# Reading a nanobody interface, one edit at a time

The target is a plasmid stabilization protein from the Terrabacteria group, or possibly one domain of it: MKPPRDELLRAALRRFAANPRDPLLRPHKLKGELGDYWAFSVDDDLRVLFRWDGDVCFLVGIGTHDEVY

The binder starts as this nanobody: EVQLVESGGGVVQPGGSLRLSCAASGFTISDYVMYWYRQAAGIERELIAAIRTSGGLIMVDSVKGRFTISRDNSENTMYLQMNSLRAEDTGLYYCARNYGDGGNYSGEDGEISWGQGTLVTVSS

Modelled complex:
């Protein structure tokens, strides 16, 4: 049985905060109109958008694969 | 024993400022990722900002330019400076420590240490 999406989001955020480059999060730079942003995966569908400003990471949004790409 | 004690909350007008403190005991804050979370009425706690062991910062975009997270390792205390406060910033603010000993995020999830929270009310 899948954990609730809220718990998956919180766990992914904790993992991201520990290491924004963690390969299990599959961080990647976006293309096209979103080319200034990055995304990491919460589960098979849910993504968190972020961008770097110097050494500071800003979390800018969350959405499904279809909403983000 | 691990303890986190938040303080500095209060009632302010929109545009006002507050400085929250998270005094930690029972562990060294620089060894852990430290977080500020906010809980508004009727919703789950949401991440606002984090400071990593390296000193690197993570912040939600909605507080960009308004909030600053920092820590003072000699005082074992983390801070959240909140400027240009808005009504939507109202809520209980918690500091938190992650699972700290290099723990397995997939195997031992959810053991975060929390404080009791400090209330911030931004009222017109």
């Amino acid at each position: 049985m899948k954990p609730p999406r809220d718990e998956l989001l919180r766990a992914a955020l904790r993992r991201f905060a520990a290491n924004p480059r963690d390969p299990l999060l599959r961080p990647h730079k976006l293309k096209g109109e979103l080319g200034d942003y990055w995304a990491f995966s919460v589960d098979d569908d849910l993504r968190v958008l972020f961008r770097w400003d110097g050494d500071v990471c800003f979390l800018v949004g969350i959405g499904t694969h279809d909403e983000v790409y | 024993e691990v303890q986190l004690v938040e303080s500095g909350g209060g009632v302010v007008q929109p545009g006002g400022s507050l400085r929250l403190s998270c005094a930690a005991s029972g562990f060294t804050i620089s060894d852990y990722v430290m977080y500020w979370y906010r809980q508004a009425a009727g919703i789950e706690r949401e991440l606002i900002a984090a400071i990593r062991t390296s000193g690197g910062l993570i912040m939600v975009d909605s507080v960009k330019g308004r909030f600053t997270i920092s820590r003072d390792n000699s005082e074992n205390t983390m801070y959240l400076q909140m400027n240009s406060l808005r009504a939507e910033d109202t809520g209980l603010y918690y500091c938190a420590r992650n699972y700290g000993d290099g723990g397995n995020y997939s195997g031992e999830d959810g053991e975060i240490s929390w404080g009791q929270g400090t209330l911030v009310t931004v009222s017109s």

The site has a helical part, including target Arg10, Arg14, Arg15 and Ala17, and a strand running from target Val56 to Val60. Binder Leu57, Met59 and Asp61 pair with that strand through backbone hydrogen bonds, while side chains from all three CDR loops meet the helical part. Numbering is sequential along each chain and follows no antibody scheme.

Every structure and binding verdict here is predicted from a modeled interface, not measured. Each candidate is one edit away from the best design so far, called the incumbent.

## 1. Y105F

Q: Does Y105F, in CDR3, make this nanobody a better binder?

A: No, it is predicted to be no different. Binder Tyr105 rests against target Arg14 and Arg15. Phenylalanine keeps both contacts and adds target Ala18, while binder Glu44 settles against target Asp6. The hydroxyl appears dispensable, but the incumbent stays.

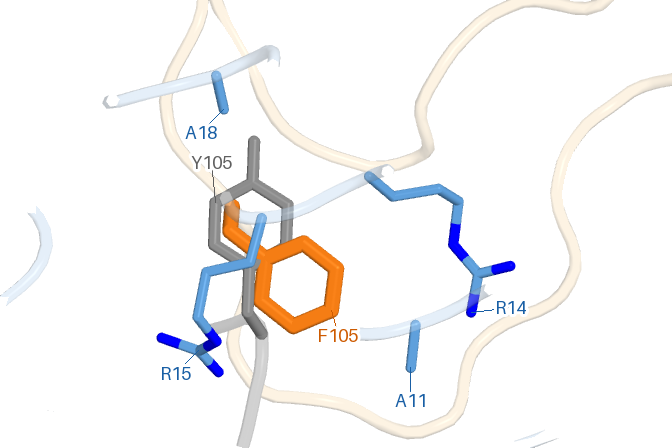
Y105F near target Arg14, Arg15 and Ala18, with the old binder laid onto the new pose, the old side chain gray, the new one orange and target residues blue. The close-ups each come from a single predicted structure, whose polar contacts are dashed; the text counts only contacts that most of the models share.

## 2. I58F

Q: Is I58F, in CDR2, an upgrade over the incumbent?

A: No, it is a sideways move in predicted binding. Binder Ile58 sits among target Phe16, Ala17 and Leu59. The larger ring also reaches target Cys57, and binder Tyr35 and Arg52 gain contacts with the helix. This hydrophobic patch seems to accept either side chain, and Ile58 remains.

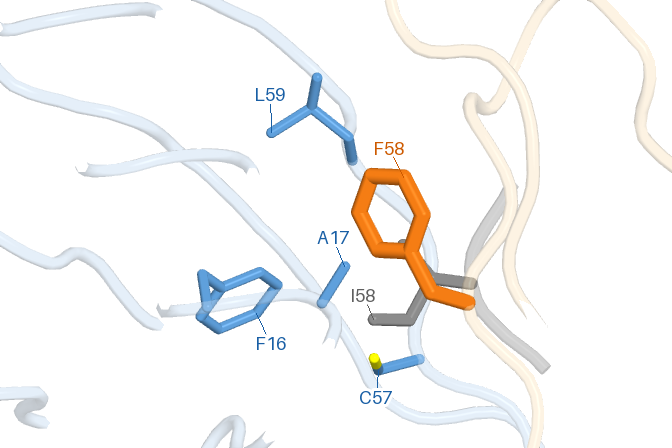
I58F with target Phe16, Ala17, Cys57 and Leu59.

## 3. L57N

Q: Would you keep the L57N variant or drop it?

A: Drop it; predicted binding suffers. In CDR2, binder Leu57 lies against target Val56 and pairs its backbone with target Cys57. With asparagine, the model finds no reliable placement. A polar amide may be a poor partner for valine, though no dependable contacts confirm this.

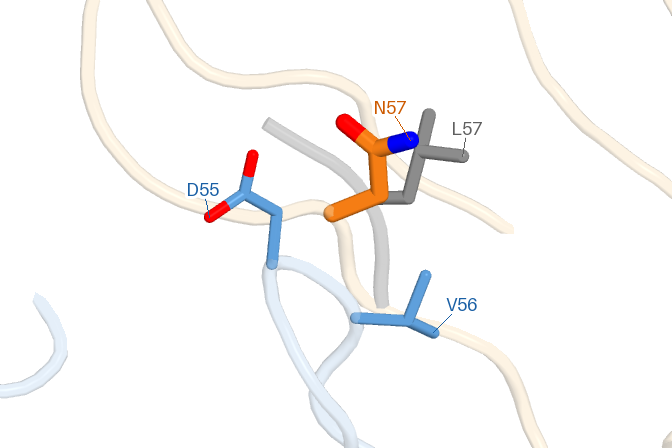
L57N beside target Asp55 and Val56.

## 4. N98D

Q: Does N98D, in CDR3, make the binder stickier?

A: Yes, it is predicted to be far stickier. Binder Asn98 has no consistent partner on the target, whereas aspartate presses against target Arg14 and forms a salt bridge with it. The two side chains are nearly the same shape, so the negative charge is the likely cause. This candidate becomes the incumbent.

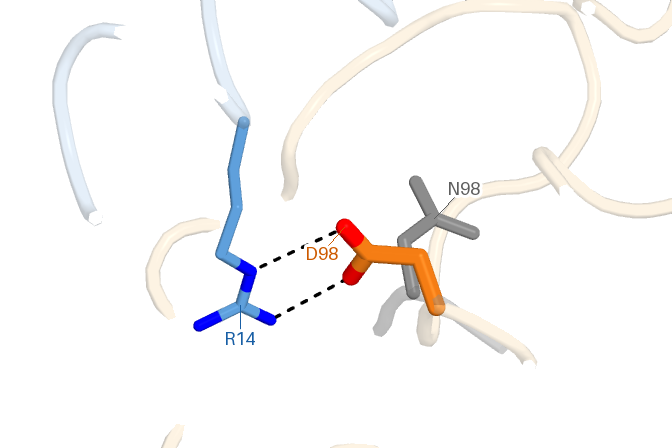
N98D with target Arg14.

## 5. V33G

Q: What's the binding verdict on V33G, in CDR1?

A: Unfavorable: much weaker predicted binding. Binder Val33 contacts target Ala17, and the glycine variant cannot be placed with confidence. Removing the side chain may leave a gap or make the loop too flexible. Val33 stays.

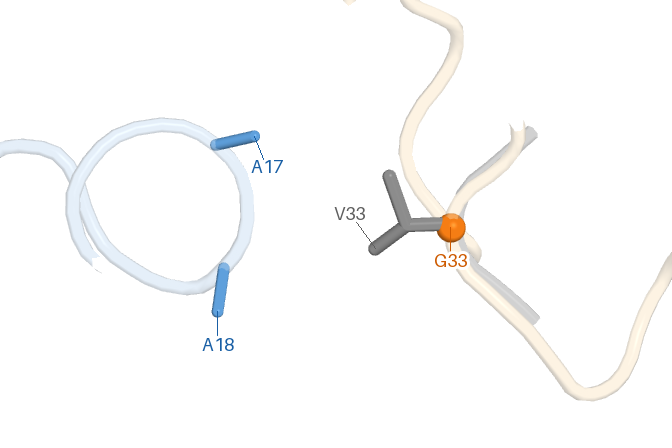
V33G near target Ala17 and Ala18.

## 6. E108G

Q: Does E108G, in CDR3, make a better binder?

A: No, computed binding is about the same. Binder Glu108 holds no lasting contact, and glycine only grazes target Arg14. Neighboring binder Asp109 gains a salt bridge to target Arg10 without any net benefit, so the incumbent stands.

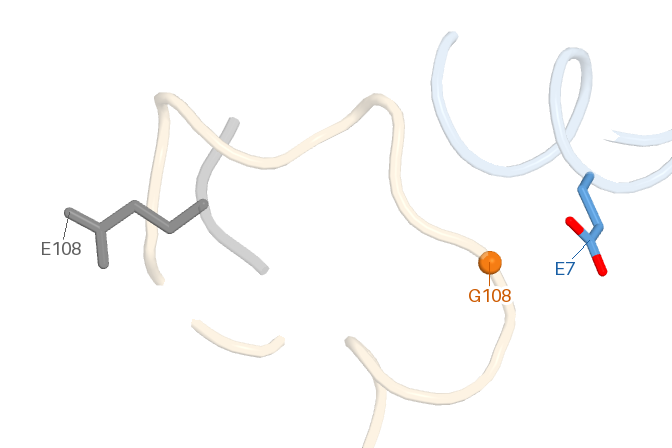
E108G and target Glu7, with the old binder laid onto the new pose.

## 7. R52M

Q: Is R52M, in CDR2, an upgrade for binding?

A: No, it is a large predicted downgrade. Binder Arg52 hydrogen-bonds to the backbone of target Ala17 and Ala18 and leans on target Ala17 and Pro20. Methionine retains only the packing against Ala17. Its side chain cannot donate hydrogen bonds, which probably explains part of the loss.

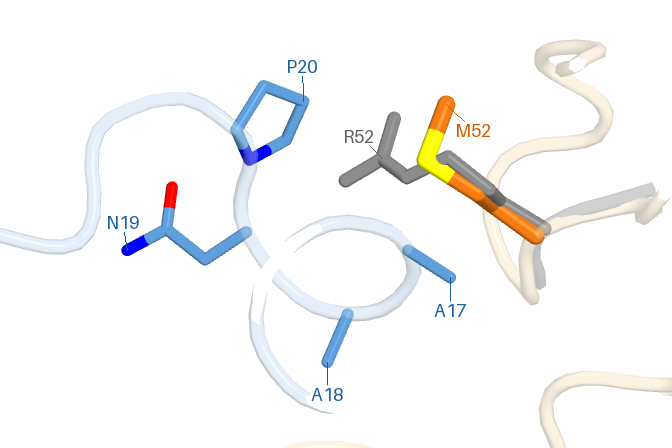
R52M with target Ala17, Ala18, Asn19 and Pro20.

## 8. Y105L

Q: Would you keep or drop Y105L?

A: Drop it; modeled binding suffers. Leucine touches target Arg14 and Arg15 just as binder Tyr105 does, so the contacts alone do not explain the result. Since phenylalanine is tolerated, a flat aromatic ring may be what counts, as such rings stack well against arginine.

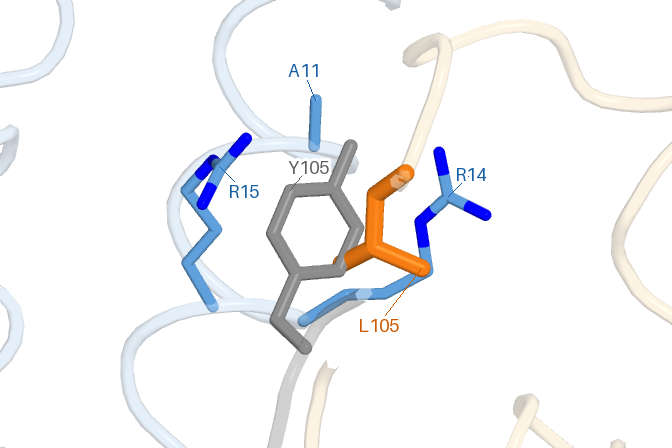
Y105L near target Ala11, Arg14 and Arg15, with the old binder laid onto the new pose.

## 9. L57Y

Q: Does L57Y make the binder stickier to the target?

A: No, it is expected to be far less sticky. Binder Leu57 has a defined seat beside target Val56 and Cys57, but with tyrosine the pose is uncertain. Taken with the asparagine result, this suggests that the strand edge prefers a moderately sized, nonpolar side chain.

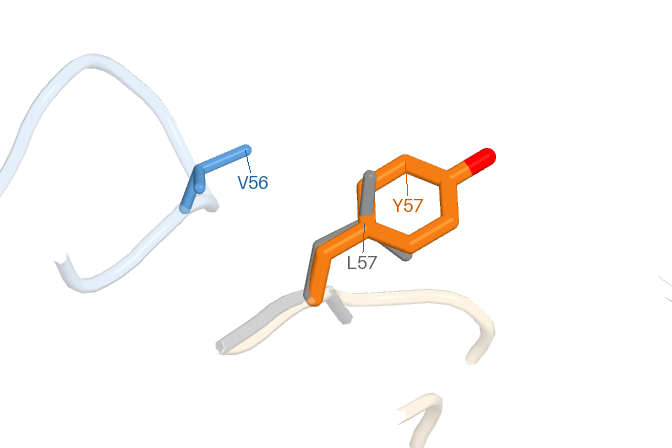
L57Y beside target Val56.

## 10. I112L

Q: What's the verdict on I112L, in CDR3?

A: Favorable: stronger predicted binding. Both isoleucine and leucine lie against target Arg14, but with leucine the adjacent binder Glu111 gains a salt bridge to target Arg10. Moving the side chain's branch point may let the loop sit better along the helix. The new incumbent carries N98D and I112L.

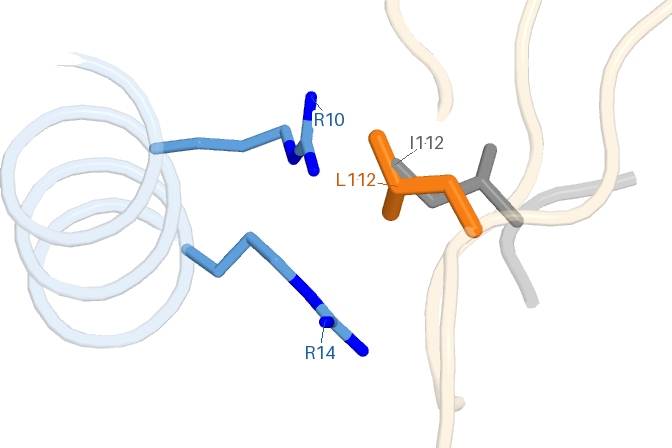
I112L with target Arg10 and Arg14.

## 11. L57H

Q: Does L57H make this a better binder?

A: No, a far worse one in the prediction. Histidine preserves binder Leu57's contact with target Val56 and its backbone bond to target Cys57, so local contacts do not account for the drop. Elsewhere, binder Glu111 loses its bridge to target Arg10. A polar ring may match valine less well than leucine does.

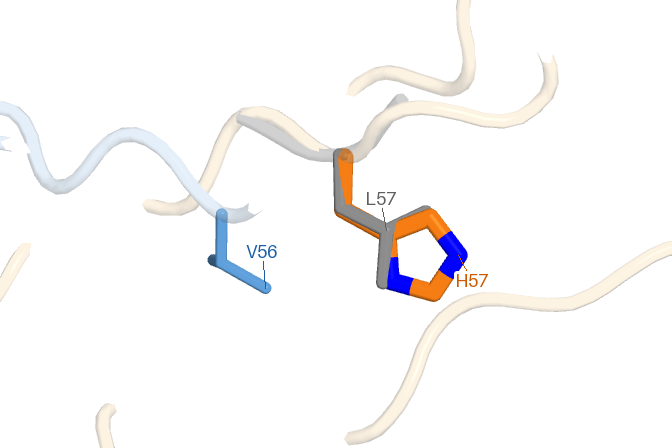
L57H beside target Val56.

## 12. R52K

Q: Is R52K an upgrade over the incumbent?

A: No, it is a predicted downgrade. Lysine still touches target Ala17 but gives up arginine's hydrogen bond to that residue's backbone and its contact with target Pro20. Binder Tyr35 also leaves target Ala17, and binder Glu111 loses its salt bridge. Positive charge alone apparently cannot replace arginine's reach and hydrogen-bonding geometry.

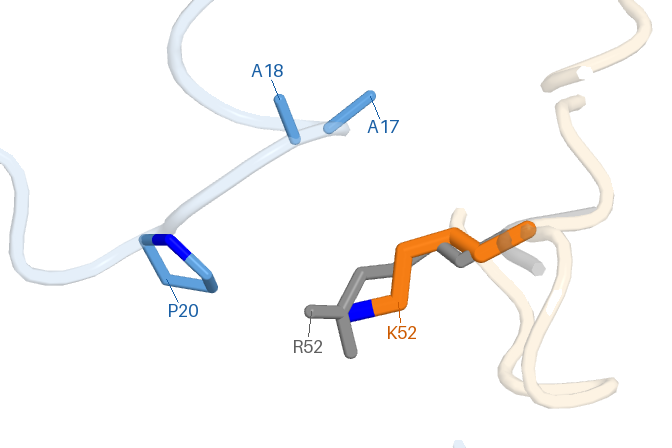
R52K with target Ala17, Ala18 and Pro20.

## 13. R52Y

Q: Would you keep the R52Y variant or drop it?

A: Drop it; predicted binding suffers badly. Tyrosine lacks arginine's hydrogen bond to target Ala17 and its contact with target Pro20, lying instead against target Leu13, Arg14 and Ala17 as the pose shifts. Binder Tyr35 trades target Ala17 for Arg10, and binder Tyr37 hydrogen-bonds to target Asp6. Binder Glu44 and Leu47 lose their packing against target Asp6 and Leu13, respectively. The new contacts seem a poor exchange for the old.

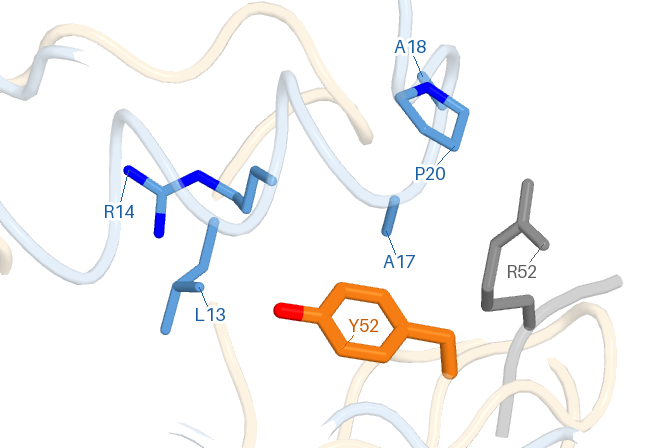
R52Y among target Leu13, Arg14, Ala17, Ala18 and Pro20.

## 14. D98N

Q: Does D98N make the binder stickier?

A: No, it is modeled as far less sticky. Restoring asparagine removes the salt bridge to target Arg14 and leaves only a glancing touch. The bridge from binder Glu111 to target Arg10 goes too, suggesting that binder Asp98 helps hold CDR3 in position.

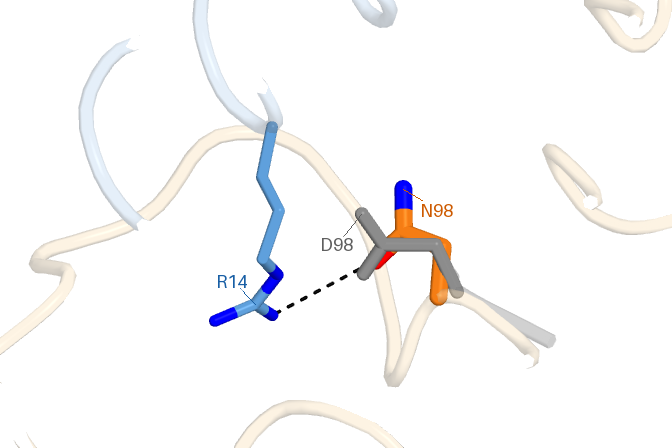
D98N with target Arg14.

## 15. V33N

Q: What's the binding verdict on V33N?

A: Indifferent: no real change is predicted. In this incumbent, binder Val33 only brushes target Ala17. Asparagine brushes target Ala17 and Ala18, while binder Tyr37 gains contact with target Arg10. Set beside glycine, this suggests that having a side chain matters more here than its polarity. The incumbent keeps Val33.

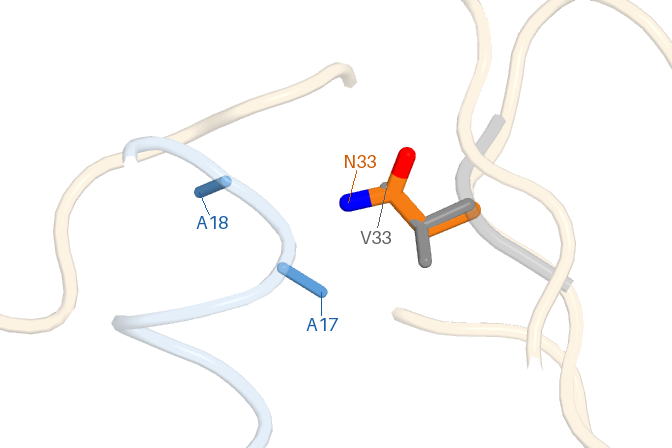
V33N near target Ala17 and Ala18.

## 16. E111D

Q: Does E111D, in CDR3, make a better binder?

A: No, predicted binding is about equal, and the incumbent stays. The shorter aspartate loses binder Glu111's salt bridge to target Arg10 and only skims target Arg10 and Arg14. That bridge therefore seems to contribute little, and it is a doubtful explanation for the gain from I112L.

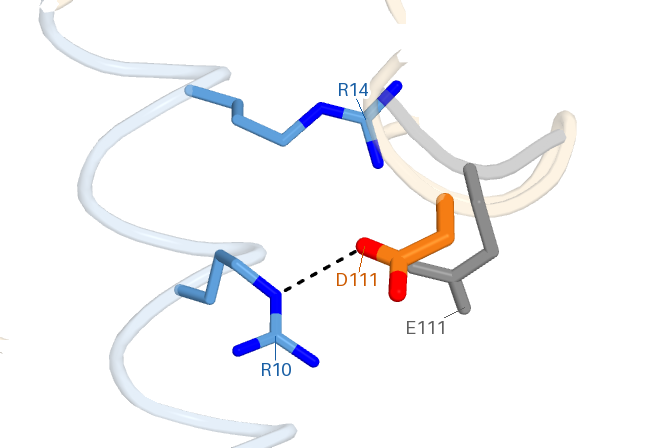
E111D with target Arg10 and Arg14.

## 17. D98W

Q: Is D98W an upgrade for binding?

A: No, it is a steep predicted downgrade. Tryptophan still lies against target Arg14 but cannot form aspartate's salt bridge, and binder Glu111 loses its bridge as well. Bulk apparently does not substitute for charge at this position.

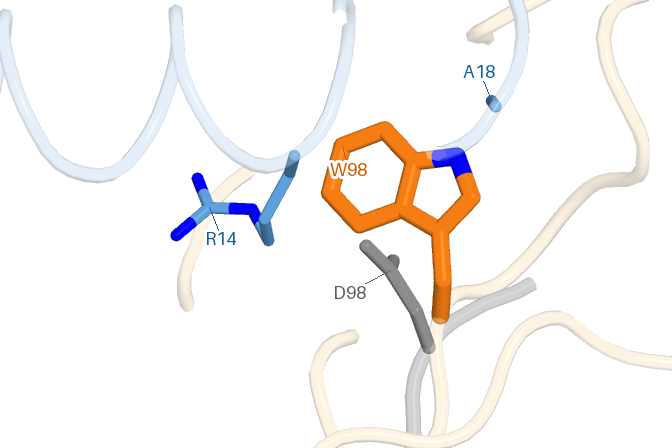
D98W near target Arg14 and Ala18.

## What this target wants

The best design overall carries N98D and I112L. It is predicted to bind far better than the start, and its interface is modeled with moderate confidence.

Its sequence is: EVQLVESGGGVVQPGGSLRLSCAASGFTISDYVMYWYRQAAGIERELIAAIRTSGGLIMVDSVKGRFTISRDNSENTMYLQMNSLRAEDTGLYYCARDYGDGGNYSGEDGELSWGQGTLVTVSS

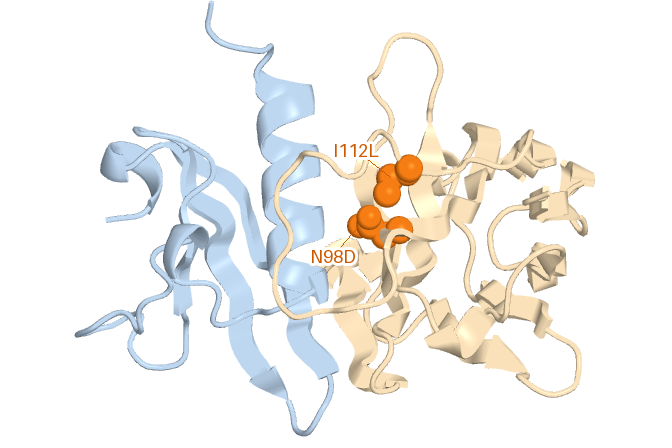
The whole final complex, with the target pale blue, the binder pale orange and the N98D and I112L side chains as orange spheres.

On the helix, the predictions favor surrounding target Arg14 with an aspartate at binder position 98, an aromatic ring at 105 and leucine in preference to isoleucine at 112. Near target Ala17 and Pro20, they favor binder Arg52, which combines packing with a hydrogen bond to the target backbone.

Along the strand, the favored design keeps the backbone pairing of binder positions 57, 59 and 61, with binder Leu57 against target Val56. Either isoleucine or phenylalanine serves at binder position 58, and binder positions 108 and 111 tolerate the edits tried.

The predictions argue against neutral replacements for binder Asp98, more polar ones for Leu57, leucine at 105, glycine at 33, and exchanging Arg52 even for lysine. Extra contacts alone do not reliably improve predicted binding: the salt bridge to target Arg14 appears to matter greatly, while those to target Arg10 can come and go with little effect.